A methionine on a helix, with a leucine beside it and acidic residues on either side, marks the site on this target, a bacterial HEPN domain-containing protein.

Target sequence: MDNKDVAKEWFTIAEADLSSAEFLQNMQSMPTEIICYHCQQSAEKYLKGFLALNSEEIKRTHDLVTLSKECRKYDEDFETIEEDCLMLTDYGVNIRYPFPMDINESDMKVAIKSAHNIILKITS

Starting design, a 65-residue minibinder: DDEAEGEFLSRQVHRYLAALRAAIAEGDDDGIADAAYQLKRYTKLYTRWLIKNGRSLAELPEALQ

All structures and effects of edits here are inferred from a computational model, not measured. Each round edits the binder and compares it with the baseline, the best design so far.

Round 1. Binder E5 lies against target M87 and V110 and forms a salt bridge with K113. Binder Y42 rests on target L86 and hydrogen-bonds to its backbone and to D90. Is E5G/Y42E an improvement over the starting design?

Prediction: No, it is a large step backward, and the binder can no longer be placed reliably. Glycine may loosen the first helix, while glutamate replaces a ring with negative charge near target D90. Either edit could be responsible.

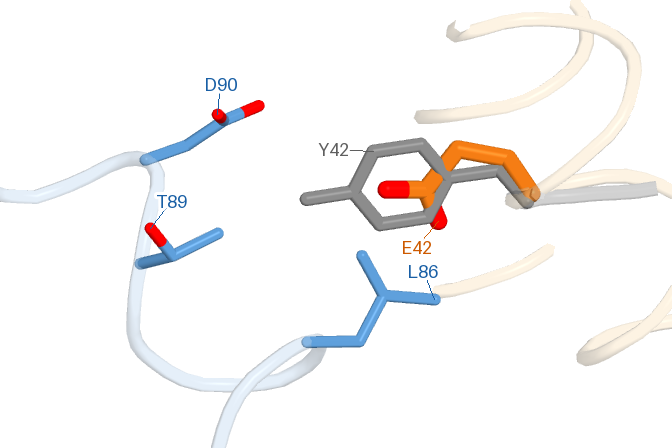
Y42E laid onto the earlier pose, with the old side chain gray, the new one orange, and target L86, T89 and D90 blue. Here and below, any dashes link polar atoms that lie close in one sampled model; the text goes by what most predictions agree on, which may be fewer bonds.

Round 2. Binder D34, in the second helix, touches target R96 and hydrogen-bonds to Y97. Binder P61, in a loop, has no lasting contact. Does D34R/P61F strengthen the binder's hold?

Prediction: No, modelled binding gets far weaker, and no dependable pose emerges. Repulsion between the new arginine and target R96 is plausible, though losing the proline may also matter.

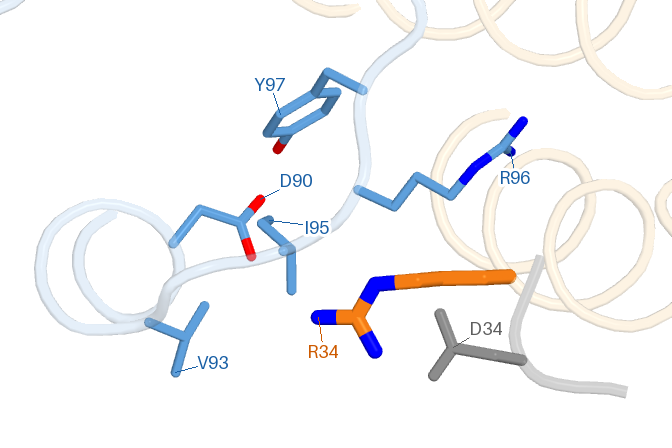
D34R with target D90, R96 and Y97.

Round 3. Binder E5 contacts target M87, V110 and K113, and binder F8, one turn along, also leans on M87. Does E5I/F8E reduce affinity for the target?

Prediction: No, it leaves computed affinity about as it is, and the baseline stays. The pose, however, is different: binder I5 meets target F23 and M27, while binder E8 touches F23 and hydrogen-bonds to target S20. The tie therefore says little about whether the original site tolerates these edits.

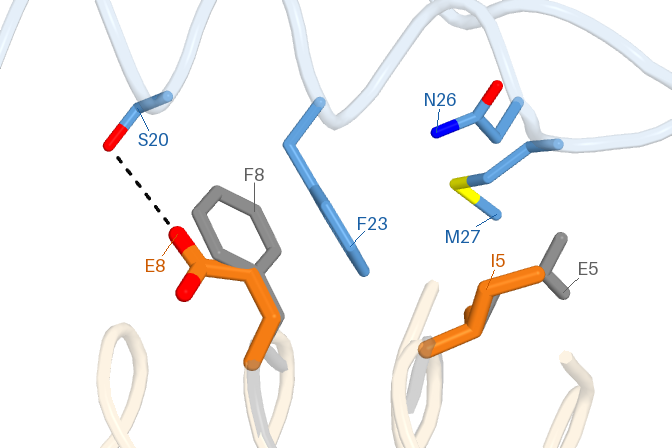
E5I/F8E with target S20, F23 and M27, the old binder laid onto the new pose.

Round 4. Binder Y16 hydrogen-bonds to target D90 and touches Y97, while binder E5 pairs with target K113 beside M87 and V110. How does E5Q/Y16N compare with the baseline?

Prediction: It falls far short in expected affinity, with no trustworthy pose. Glutamine cannot keep the salt bridge, and asparagine may be too short to reach the tyrosine's partners.

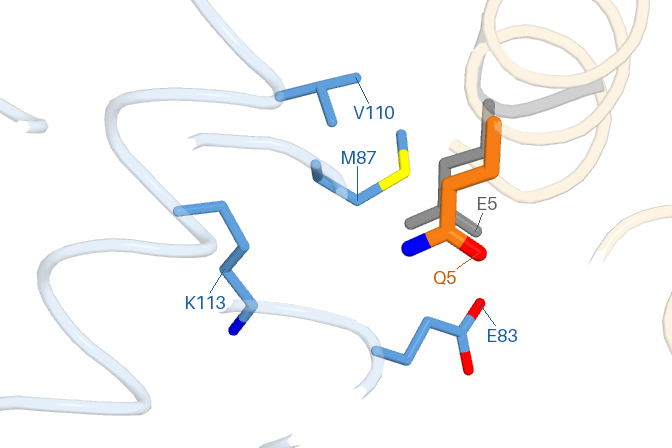
E5Q with target M87, V110 and K113.

Round 5. Binder Y16 contacts target D90 and Y97, whereas binder Y37, in the second helix, only grazes target D63. Is binding lower or higher after Y16K/Y37W?

Prediction: Far higher in the model, and this becomes the baseline. Binder K16 forms a salt bridge with target D90 and a hydrogen bond to Y97, and binder W37 settles on target L86. The pose shifts, bringing binder A4 onto target S106 and K109 and binder E7 to target N104, while binder E5 and L9 lose their packing. Charge pairing and a better-covered leucine could both contribute.

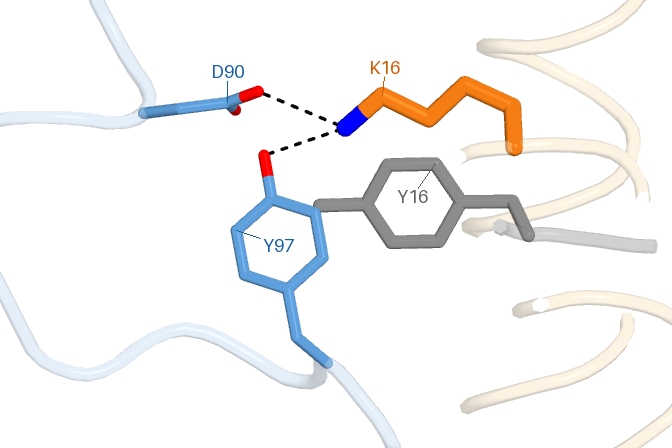
Y16K with target D90 and Y97.

Round 6. Binder A18 just brushes target P98. Binder Y42 now sits on target L86 and M87, still hydrogen-bonded to the L86 backbone. Is A18L/Y42A an improvement over the baseline?

Prediction: No, it is a major step backward, leaving the pose uncertain. Alanine offers neither ring nor hydroxyl, a loss shared with Y42E and a likely cause, although the larger leucine might also crowd the interface.

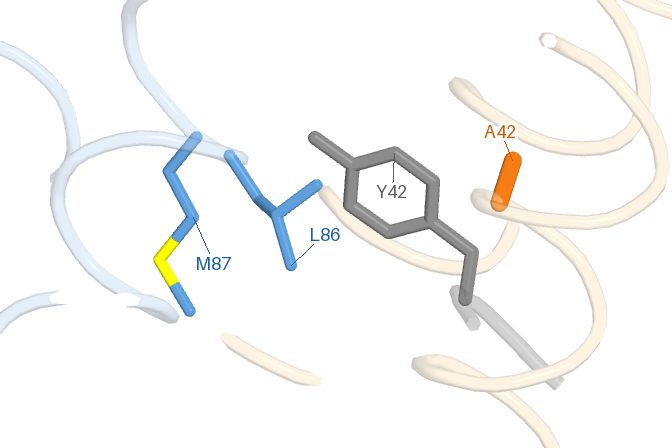
Y42A with target L86 and M87.

Round 7. Binder G31, early in the second helix, scarcely reaches target R96. Does G31D strengthen the binder's hold?

Prediction: No, computed binding stays roughly where it was, and the edit is dropped. Aspartate could in principle pair with arginine, but it finds no stable partner here.

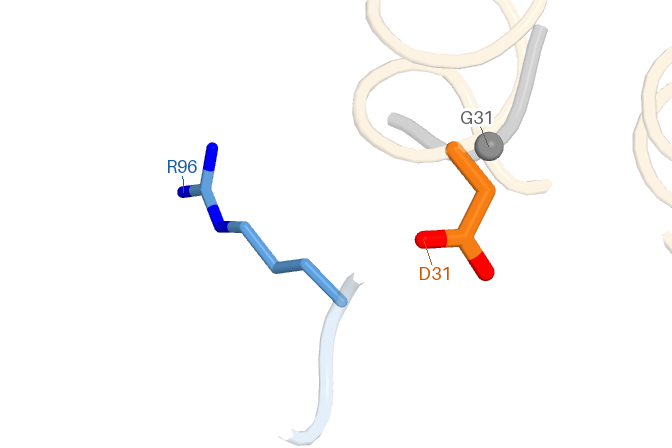
G31D with target R96.

Round 8. Binder L9 grazes target M87. Binder R11 forms salt bridges with target D102 and D107, hydrogen-bonds to the D102 backbone and touches N104. Does L9I/R11K reduce affinity?

Prediction: Yes, it reduces predicted affinity. Binder I9 presses on M87, and K11 keeps the backbone bond and the D107 bridge but loses the arginine's other contacts. The pose shifts, restoring binder E5's original contacts at the expense of those gained by binder A4 and E7. A looser fit around target N104 may be the cost.

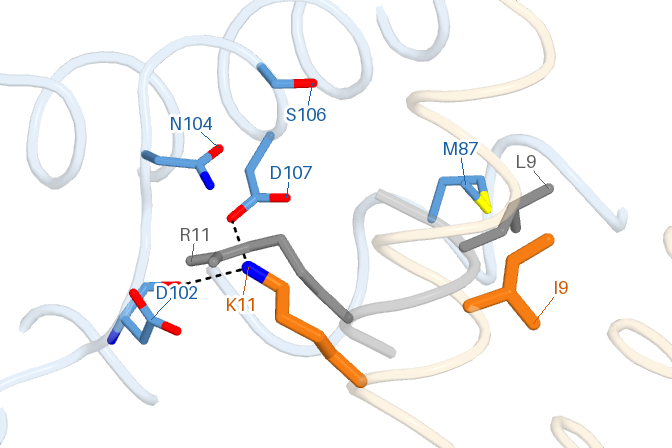
L9I/R11K with target M87, D102, N104 and D107.

Round 9. Binder E7 hydrogen-bonds to target N104 and touches S106, while binder D30 has no regular partner. How does E7Q/D30L compare with the baseline?

Prediction: It falls short in modelled affinity. Binder Q7 keeps S106 but loses the hydrogen bond, and L30 stays unengaged, though binder R11 adds packing on target D107. The lost bond may matter, or leucine may suit the start of the second helix less well than aspartate.

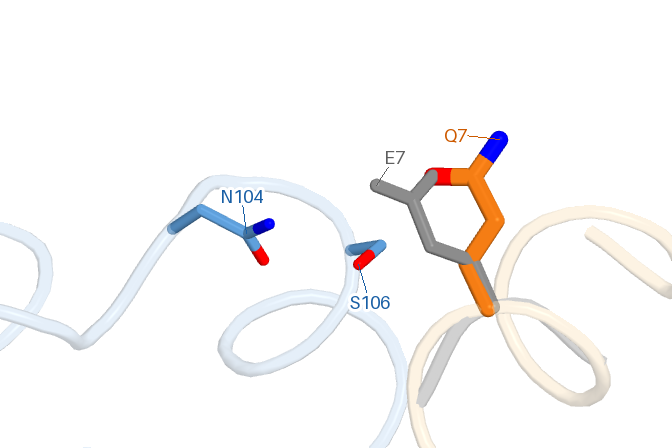
E7Q with target N104 and S106.

Round 10. Binder R15 touches target M101, hydrogen-bonds to the D102 backbone and pairs with D107. Binder W37 covers target L86. Is binding lower or higher after R15N/W37V?

Prediction: Far lower, as computed. Neither smaller side chain stays in contact, and the pose shifts, with binder E7 leaving target N104 and S106. New contacts, including binder L9 on target M87, apparently cannot replace the lost charge and bulk.

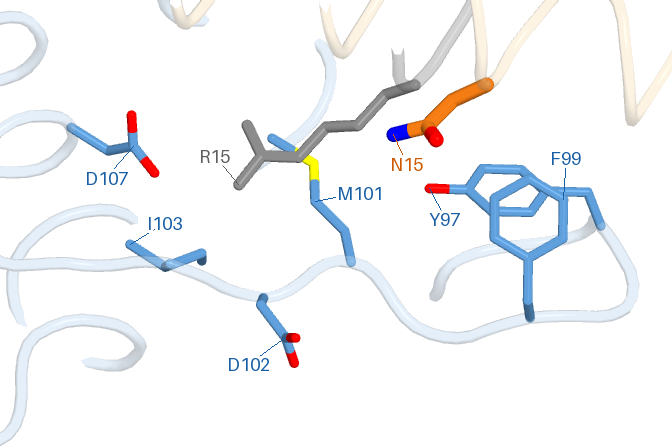
R15N with target M101, D102 and D107.

Round 11. Binder A22 rests on target P98, and binder L45 on target E83. Is A22Q/L45Y an improvement over the baseline?

Prediction: No, it is a step backward. Binder Q22 loses contact, while Y45 spreads over target E82, E83 and L86 and hydrogen-bonds to E82. The pose shifts, gaining contacts elsewhere but losing binder A4's packing and E7's hydrogen bond. Accommodating either larger residue may displace the first helix.

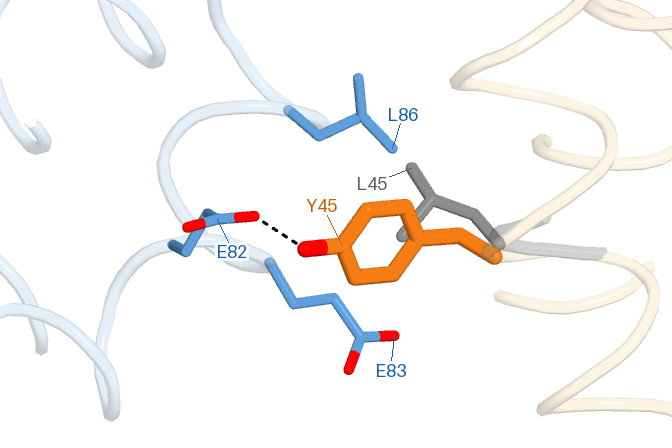
L45Y with target E82, E83 and L86, the old binder laid onto the new pose.

Round 12. Binder R41, in the second helix, forms a salt bridge with target E82 and lies against L86. Does R41Q strengthen the binder's hold?

Prediction: Yes, it strengthens predicted binding, and R41Q joins Y16K/Y37W in the baseline. Binder Q41 keeps the L86 contact and gives up the bridge. The contacts alone do not explain the gain, though a smaller, neutral side chain may be easier to bury beside leucine.

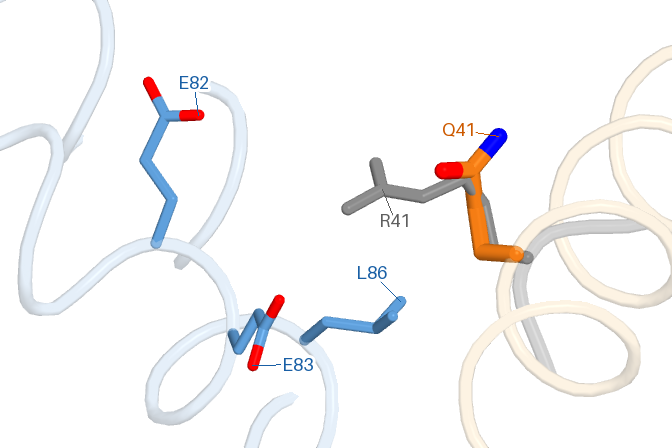
R41Q with target E82, E83 and L86.

Round 13. Binder R11 engages the target's D102 backbone, N104 and D107, and binder L45 touches target E83. Does R11Q/L45M reduce affinity?

Prediction: No, expected affinity is about unchanged, and the baseline stays. Binder Q11 hydrogen-bonds to target N104 and S106, and binder M45 touches target E83 and M87. Binder D1 gains a salt bridge with target K109 and binder Q38 meets target L86, while binder E7 loses its hydrogen bond. These gains and losses may cancel.

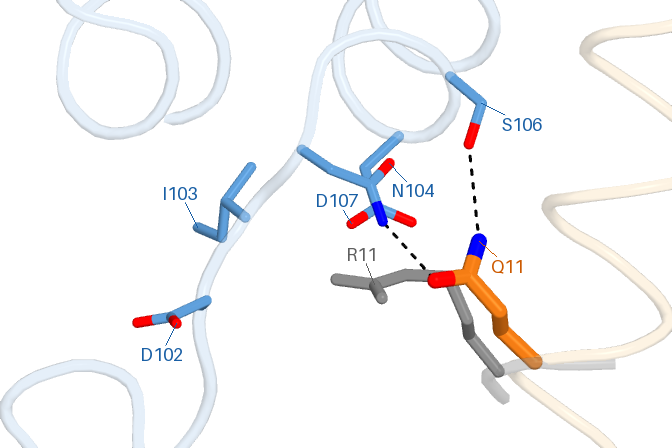
R11Q with target D102, N104, S106 and D107.

Round 14. Binder E5 now only skims target V110, while binder F8 nestles among target M87, D107 and V110. How does E5H/F8Y compare with the baseline?

Prediction: It falls far short in computed affinity. Binder H5 hardly reaches M87, and Y8 keeps M87 and V110 but loses D107. The pose shifts, again costing binder A4 and E7 contacts. The added hydroxyl may fit poorly in this partly hydrophobic spot, but the histidine cannot be ruled out.

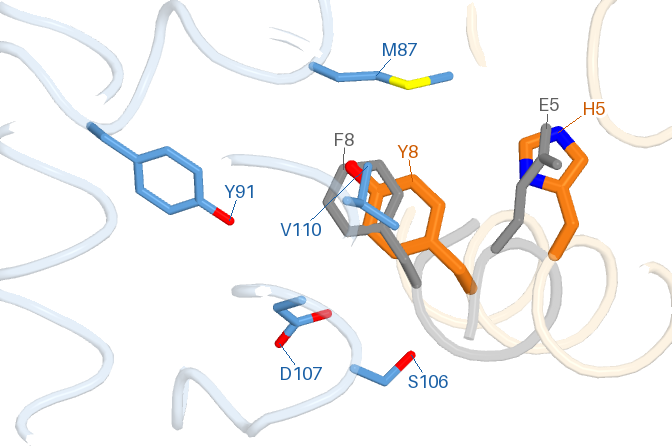
E5H/F8Y with target M87, D107 and V110.

Round 15. Binder D2, at the start of the first helix, has no persistent contact, and binder L45 lies against target E83. Is binding lower or higher after D2A/L45M?

Prediction: Higher in the model, and both edits enter the baseline. Binder A2 stays unengaged and M45 keeps E83. As in round 13, binder D1 pairs with target K109 and binder Q38 meets target L86. Flexible methionine, common to both variants, may allow that fit, although neither round isolates it.

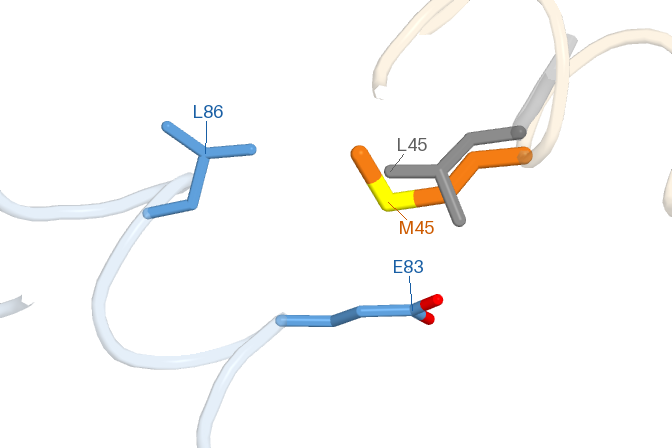
L45M with target E83 and L86.

Round 16. Binder A22, late in the first helix, no longer has a consistent target contact. Is A22L an improvement over the baseline?

Prediction: No, it is on par and is not kept. Leucine also finds no partner, so its extra hydrophobic surface probably goes unused.

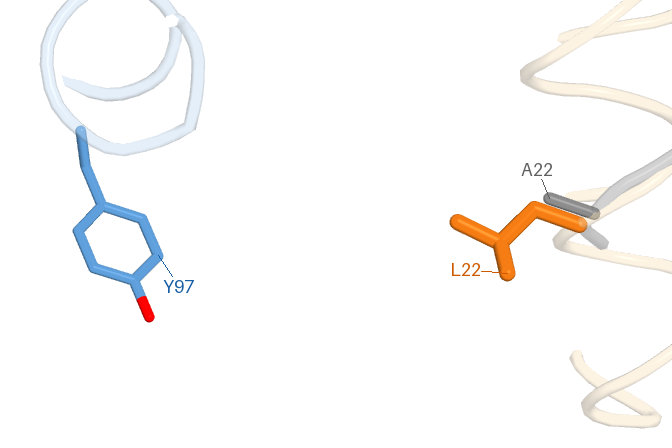
A22L with target Y97.

Round 17. Binder G31 has no lasting contact in the current baseline. Does G31D strengthen the binder's hold in this setting?

Prediction: No, modelled binding stays roughly where it was, and glycine remains. The aspartate again fails to engage, suggesting that this position lies outside the working interface.

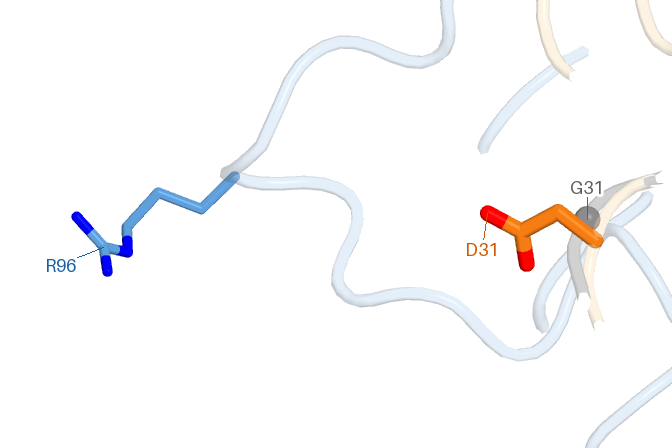
G31D with target R96.

The best design in the series is that of round 15, carrying D2A/Y16K/Y37W/R41Q/L45M. It ranks far above the start, and its interface is predicted with confidence.

Final sequence: DAEAEGEFLSRQVHRKLAALRAAIAEGDDDGIADAAWQLKQYTKMYTRWLIKNGRSLAELPEALQ

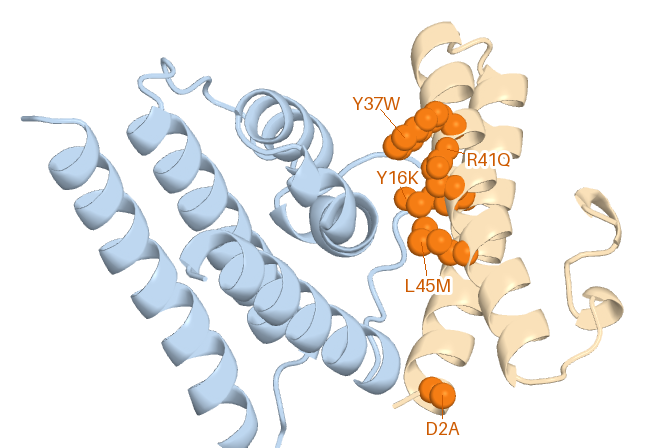
The whole final complex, with the target pale blue, the binder pale orange and side chains that differ from the start as orange spheres.

The predictions favor a binder that covers target L86, M87 and V110 with uncharged side chains. Binder F8 supplies a plain aromatic ring against M87 and V110, and binder Y42 combines packing with a hydrogen bond to the L86 backbone. Binder Q38 and Q41 also flank L86, and glutamine over arginine at 41 is the only gain traced to a single edit. Methionine suits binder position 45, against target E83. Tryptophan at binder position 37 accompanies the largest gain, but is not among the final contacts.

Around that patch, the predictions favor long, positive side chains facing the target's acids: binder R11 and R15 at D107, K16 at D90, and R48 at E83. They also favor a pose that seats binder D1, A4 and E7 along the target's N104, S106 and K109.

Because the losing edits come in pairs, the cautions are tentative. The predictions argue against removing the ring at binder position 42, shortening 15 or 16 to asparagine, putting tyrosine at 8 or 45, and placing positive charge beside target R96.